# Nanobody mutations against the phosphocarrier protein HPr

A histidine, the residue on which HPr proteins carry a phosphoryl group, sits in a loop beside the helices of this binding site. The target is HPr from Planctomycetota, and the binder is a 119-residue nanobody. All structures and binding effects here are predicted by computation, not measured.

Target sequence: MPVYHATRIVVVRHADGLHARPAEMVARQAMQYKSRVELVRDQRRIDARSILNILTLGAECGVQLIVEAEGDDADAAVEAIARLIESEFTTEAPSHEQRPCGDGG

Starting nanobody: EVQLVESGGGLVQPGGSLRLSCAASGRTFSISYMGWFRQAPGQEREFVALIRWRSGRPDYSDSAKGRFTISRDNAKNTVYLQMNSLKPEDTGVYFCAAVDSSIPGGGYWGQGTQVTVSS

A model of the two together, with the target as the first chain:
Amino acid sequence: MPVYHATRIVVVRHADGLHARPAEMVARQAMQYKSRVELVRDQRRIDARSILNILTLGAECGVQLIVEAEGDDADAAVEAIARLIESEFTTEAPSHEQRPCGDGG
Amino acid sequence: EVQLVESGGGLVQPGGSLRLSCAASGRTFSISYMGWFRQAPGQEREFVALIRWRSGRPDYSDSAKGRFTISRDNAKNTVYLQMNSLKPEDTGVYFCAAVDSSIPGGGYWGQGTQVTVSS
């Protein structure tokens, strides 16, 4: 059976970066797929199912990551994880403001 | 490596309180986060609270906000979780975690301490 591989470049959009709650959301999403999903920052590669390993990336708002997956559902896994990282990890709050990473840094 | 030793778990009635402690030893000088996760039987391990080690800034899950307080003692490399207004749904094994951002894959878990909230 062929092993599918997928990659996608993403930019972290949450103002506080991939901190505790966004990292938990990414890990939970990655666990729903059969594929092995990894996040890559520069030369660092970590298992996207591991909340603690995600936190080691120090991926602040605006940081570029590569989402990589290998497995039967690799394309779907990469798309789901990439969309989540590019989202602002919004909660169900009555806020109309969903701003990208700060322009002045 | 980092070793984590938890304590403070136990059996408590709904509405009660417990205080968890976790002491870190070993290669602790580059720890960037410490905190707490929990796991109920048959469930995935979930985030409860983390504290940024250098600044002391806490982050809480929605379920912990307002009831739990994370704190630290830098001199003892120890993190605490004060749990108030406990509910049956808080039952589970509570794991200490430490994150070393200088090492790829630098996440560490403790052995876990059981918290049971039962009427």
């Amino acid at each position: 059976m062929p092993v599918y591989h997928a990659t996608r470049i993403v930019v972290v959009r949450h103002a506080d970066g991939l901190h505790a709650r966004p990292a938990e959301m990414v890990a939970r999403q990655a666990m729903q797929y059969k594929s092995r999903v990894e996040l890559v920052r520069d030369q660092r590669r970590i298992d996207a199912r591991s909340i603690l390993n995600i936190l080691t990336l120090g991926a602040e708002c605006g940081v570029q990551l590569i989402v990589e997956a290998e497995g039967d559902d690799a394309d779907a896994a990469v798309e789901a994880i990439a969309r989540l990282i590019e989202s602002e990890f919004t909660t169900e709050a009555p806020s109309h403001e969903q701003r990208p990473c700060g322009d002045g840094g | 490596e980092v070793q984590l030793v938890e304590s403070g778990g136990g059996l408590v009635q709904p509405g009660g309180s417990l205080r968890l402690s976790c002491a870190a030893s070993g290669r602790t000088f580059s720890i960037s986060y410490m905190g707490w996760f929990r796991q109920a039987p048959g469930q995935e391990r979930e985030f409860v609270a983390l504290i940024r080690w250098r600044s002391g800034r806490p982050d809480y899950s929605d379920s912990a906000k307002g009831r739990f307080t994370i704190s630290r003692d830098n001199a003892k490399n120890t993190v605490y979780l004060q749990m108030n207004s406990l509910k049956p749904e808080d039952t589970g094994v509570y794991f200490c975690a430490a994150v070393d951002s200088s090492i790829p894959g630098g996440g560490y878990w403790g052995q876990g301490t059981q918290v049971t909230v039962s009427s």

Numbering runs sequentially along each chain, without an antibody scheme. Mutations are always in the binder. Each candidate is built on and compared with the reference, the best design so far.

## A97→N + S101→G

For the A97→N + S101→G candidate, predicted affinity declines sharply. In the starting CDR3, A97 rests against target L52, and S101 makes a backbone hydrogen bond with target R44. The candidate has no reliable pose, so its contacts are unknown. A polar amide may suit the leucine poorly, or glycine may loosen the loop.

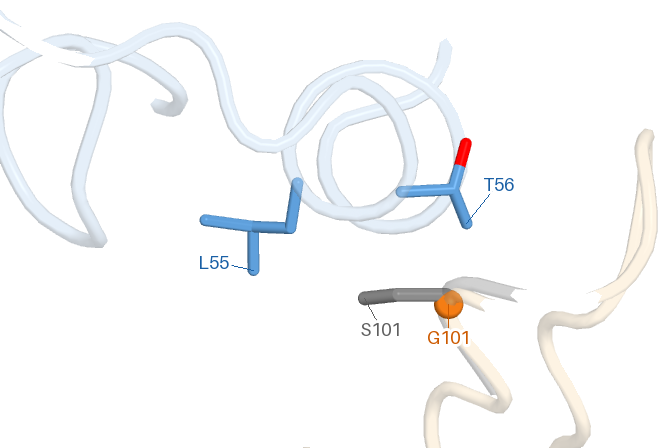
S101→G, laid onto the earlier pose near target L55 and T56, with the old side chain gray, the new one orange and target residues blue. The close-ups each come from a single predicted structure, whose polar contacts are dashed; the text goes by what most predictions agree on, which may be fewer bonds.

## G105→D + G107→Y

With G105→D + G107→Y, the binder is predicted to hold the target more firmly. Both CDR3 glycines only graze the target. Y107 now lies against target L52, N53 and T56 on a helix, while D105 merely brushes T56. Elsewhere, binder Y33 meets target H19, binder R52 pairs with target E60, and binder F47 loses a backbone hydrogen bond to target E24. The added ring is a plausible source of the gain, though neither mutation is tested alone. This candidate becomes the reference.

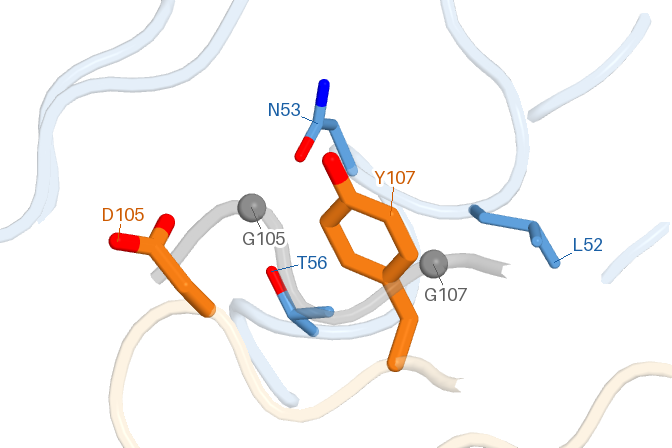
G105→D and G107→Y with target L52, N53 and T56.

## I103→F + Y107→V

The modelled interaction between the target and the I103→F + Y107→V candidate suffers. Valine keeps target L52 and N53 but no longer covers T56. In CDR3, F103 skims target R44 and T56, hardly more than isoleucine does, so its bulk probably cannot make up for the lost tyrosine.

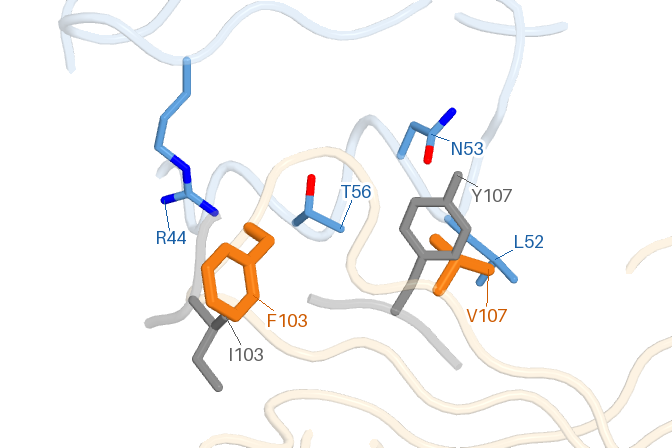
I103→F and Y107→V with target R44, L52, N53 and T56.

## D59→N + Y107→R

The predicted outcome of D59→N + Y107→R is a loss of binding. Arginine covers the same target residues as tyrosine and adds a hydrogen bond to N53. In CDR2, N59 still touches target A20 and R21 but lacks the aspartate's hydrogen bonds to H19 and the A20 backbone. Losing these could outweigh the new bond, although arginine may also be a poorer fit.

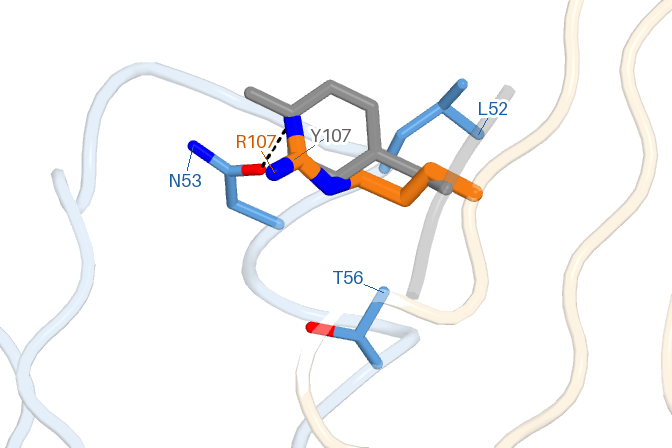
Y107→R with target L52, N53 and T56.

## Y33→H

In the Y33→H candidate, computed binding is about as strong as in the reference. In CDR1, Y33 lies against target H19 and L55, whereas histidine keeps only L55. Binder R52 picks up the H19 contact and switches its salt bridge from target E60 to D16, which may compensate. The reference keeps Y33.

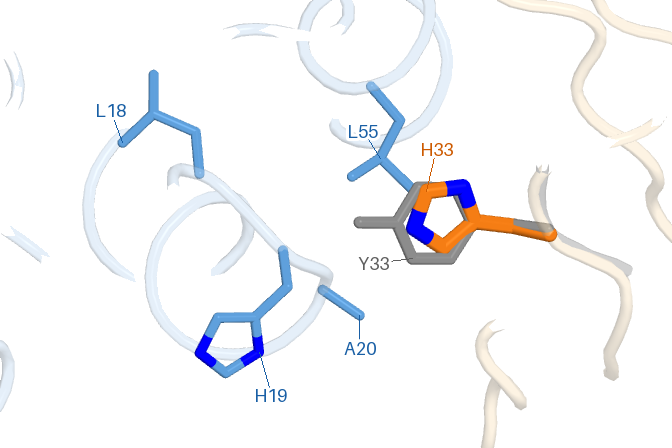
Y33→H with target L18, H19, A20 and L55.

## Y107→L

Here Y107→L greatly lowers predicted binding. Leucine retains target L52 but gives up N53 and T56. CDR2 is affected too: binder R52 loses its links to target D16 and E60, and binder D59 its hydrogen bond to target H19. This single mutation shows that tyrosine matters here, probably because its broad ring spans a partly polar patch and steadies the whole pose.

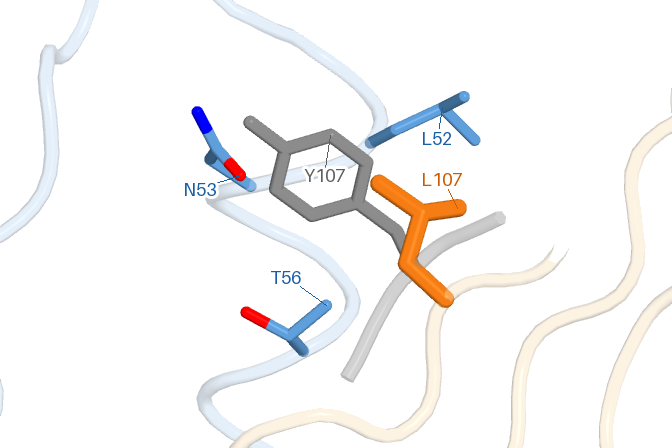
Y107→L with target L52, N53 and T56.

## D59→Q + G106→S

For the D59→Q + G106→S candidate, predicted affinity falls steeply. Like asparagine, glutamine stays against target A20 and R21 without the hydrogen bonds to H19 and A20. Position 106 in CDR3 only brushes target T56, before and after. Binder R52 also loses target D16 and E60, and binder S101 its bond to target R44. Both amides at 59 hint that the carboxylate is useful, but each comes with another mutation.

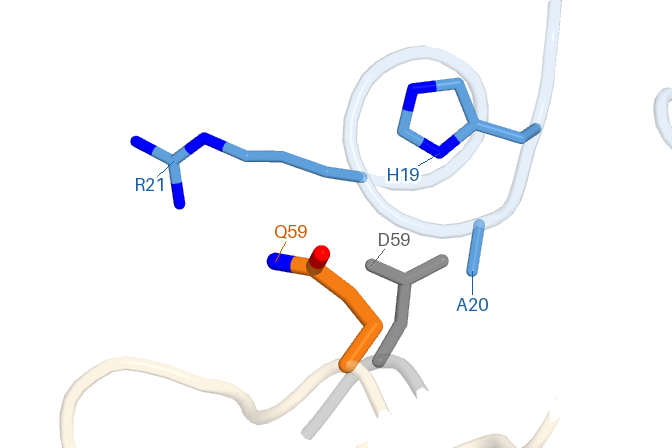
D59→Q with target H19, A20 and R21.

## Y33→D + S101→R

With Y33→D + S101→R, the binder is expected to hold the target less firmly. R101 keeps serine's contacts with target R44 and T56, reaches G58 and forms a salt bridge with E60. D33, however, has no lasting contact, and binder D59 loses its bond to the target A20 backbone. Replacing a ring with a small acid beside target L55 may cost more than the salt bridge returns.

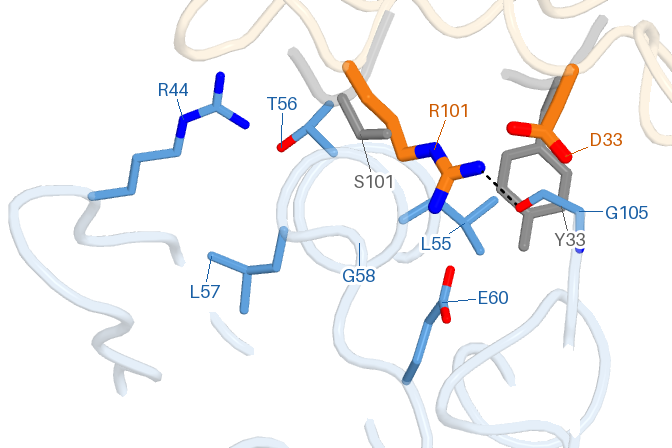
Y33→D and S101→R with target R44, L55, T56, G58 and E60.

## Y33→F + R57→D

The predicted interaction with the Y33→F + R57→D candidate weakens. Phenylalanine preserves the packing against target H19 and L55. In CDR2, R57 forms a salt bridge with target D16, whereas D57 makes no stable contact, and binder R52 also lets go of target E60. Charge reversal beside an acid is the likelier cause, though the missing tyrosine hydroxyl may contribute.

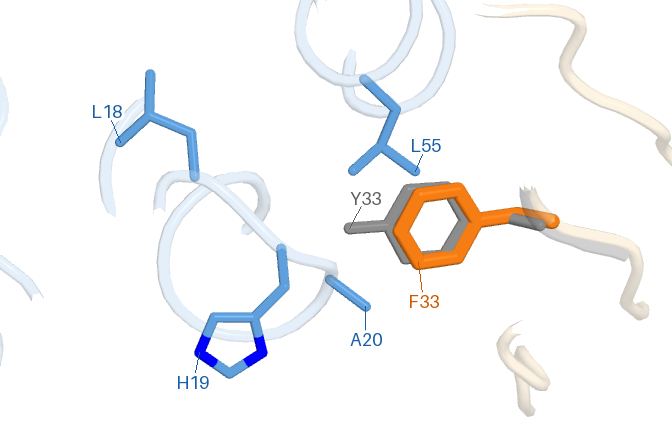
Y33→F with target L18, H19, A20 and L55.

## V99→G + G106→T

The computed outcome of V99→G + G106→T is a large loss of binding. In CDR3, V99 sits against target L55 and T56, while G106 just grazes T56. No dependable pose emerges. Glycine may leave a gap in the hydrophobic contact, and branched threonine may strain the loop.

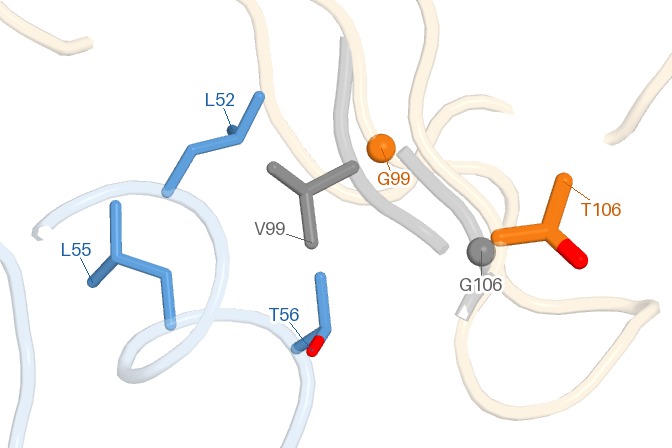
V99→G and G106→T with target L52, L55 and T56.

## I103→V + Y107→G

In the I103→V + Y107→G candidate, modelled binding is weaker than in the reference. Position 103 remains at the fringe, near target R44. G107 makes a backbone hydrogen bond with target N53 but loses the ring's packing, and binder D59 slips away from target A20. The result again fits a role for tyrosine, though the contacts do not explain why this pair costs less than Y107→L.

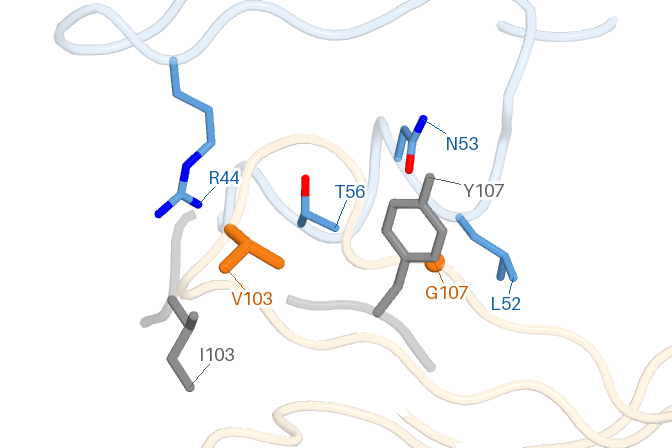
I103→V and Y107→G with target R44, L52, N53 and T56.

## P104→Y

Here P104→Y raises predicted binding. The CDR3 proline hardly reaches target R44. Tyrosine lies against that strand residue and hydrogen-bonds to the backbone of target R45. An aromatic ring is a good partner for arginine, and a hydroxyl suits an exposed backbone, so both features probably help. This candidate becomes the reference.

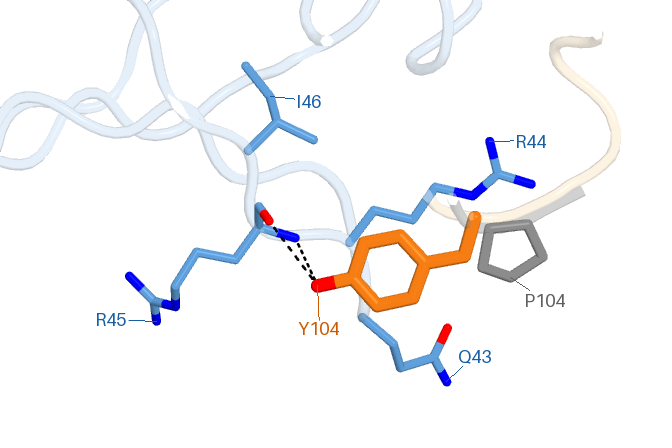
P104→Y with target Q43, R44, R45 and I46.

## Y33→L + D105→E

For the Y33→L + D105→E candidate, expected affinity drops heavily. In the reference, Y33 covers target H19 and L55, and D105 lightly touches target I46, N53 and T56. The candidate cannot be placed with confidence. Position 33 may need a flat ring, or the longer acid may fit badly at 105.

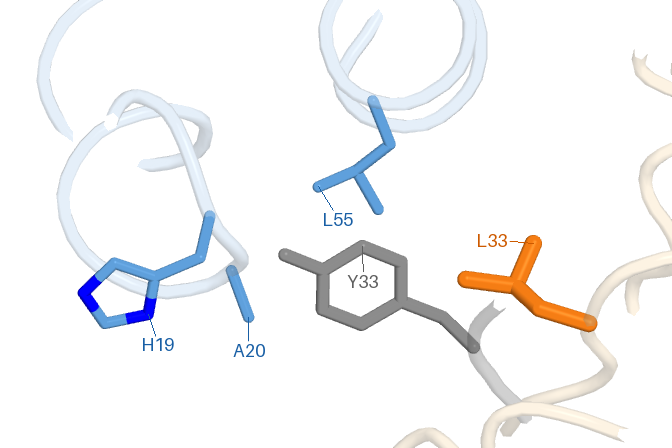
Y33→L with target H19, A20 and L55.

## R52→Y + Y104→P

With R52→Y + Y104→P, the binder is predicted to hold the target far less firmly. The pair removes the arginine that bridges to target E60 and the tyrosine that engages target R44 and R45, and no trustworthy pose results. Earlier references have a defined pose with P104, which suggests that the change at 52 contributes.

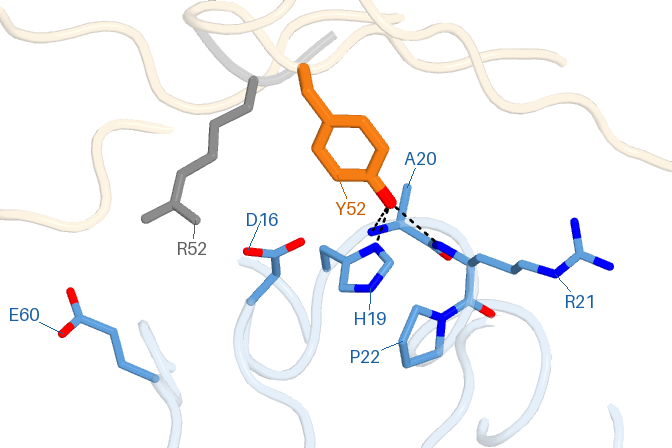
R52→Y with target D16, H19, A20, R21 and E60.

## S101→Q + D105→S

The modelled interaction with the S101→Q + D105→S candidate benefits. Q101 preserves serine's hydrogen bonds with target R44 and the L55 backbone, and extends its packing from T56 to G58. S105 turns the aspartate's glancing contact into a hydrogen bond with target N53. Either neutral polar side chain could account for the gain. This candidate becomes the reference.

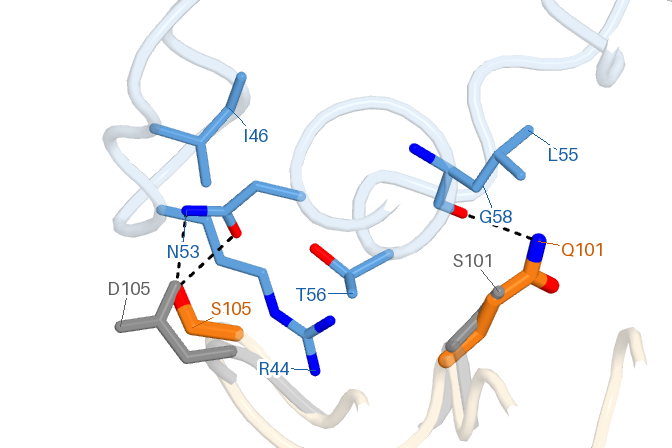
S101→Q and D105→S with target R44, I46, N53, L55, T56 and G58.

## R52→I

The predicted outcome of R52→I is a severe loss of binding. Isoleucine cannot replace the salt bridge to target E60 and finds no steady partner. CDR3 loosens as well: V99 loses target L52, and Q101 and Y104 lose their hold on target R44. A long, positive side chain near target D16 and E60 appears to anchor the wider interface.

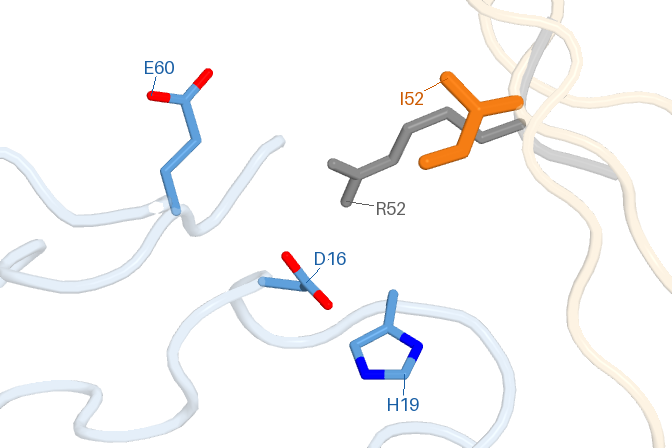
R52→I with target D16, H19 and E60.

## The final design

The best design carries S101→Q + P104→Y + G105→S + G107→Y, all in CDR3. It has a confidently modelled interface and is predicted to bind far better than the start.

Final nanobody: EVQLVESGGGLVQPGGSLRLSCAASGRTFSISYMGWFRQAPGQEREFVALIRWRSGRPDYSDSAKGRFTISRDNAKNTVYLQMNSLKPEDTGVYFCAAVDQSIYSGYYWGQGTQVTVSS

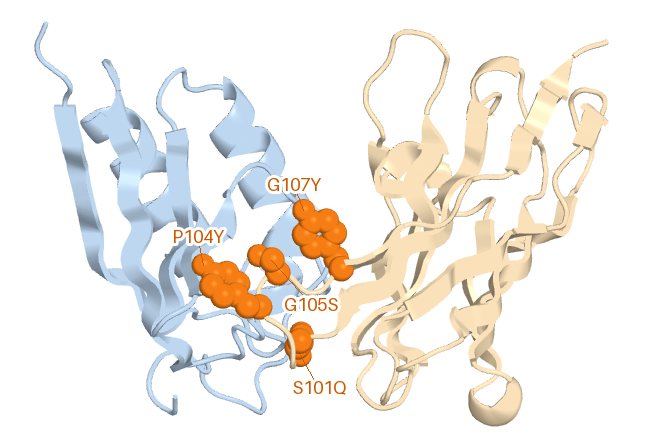
The final complex, with the target pale blue, the binder pale orange and side chains that differ from the start as orange spheres.

## What this target wants

The predictions favor a mostly hydrophobic cover over target I51, L52, L55 and T56, supplied by binder F37, F47, A97, V99 and W109. Tyrosine is preferred at binder 107, across target L52, N53 and T56, and at binder 104, against target R44. At binder 33, tyrosine and histidine do about equally well.

Around this core, the predictions favor complementary charges, most clearly binder R52 near target E60. Paired mutations also support keeping binder R57 opposite target D16 and binder D59 beside target H19 and A20, and using neutral polar Q101 and S105 together.

The changes to avoid are an aliphatic side chain at binder 107 and loss of the arginine at 52. Less certainly, the predictions also disfavor non-aromatic residues at 33, an acid at 57, amides at 59, and changes to A97, V99 or G106.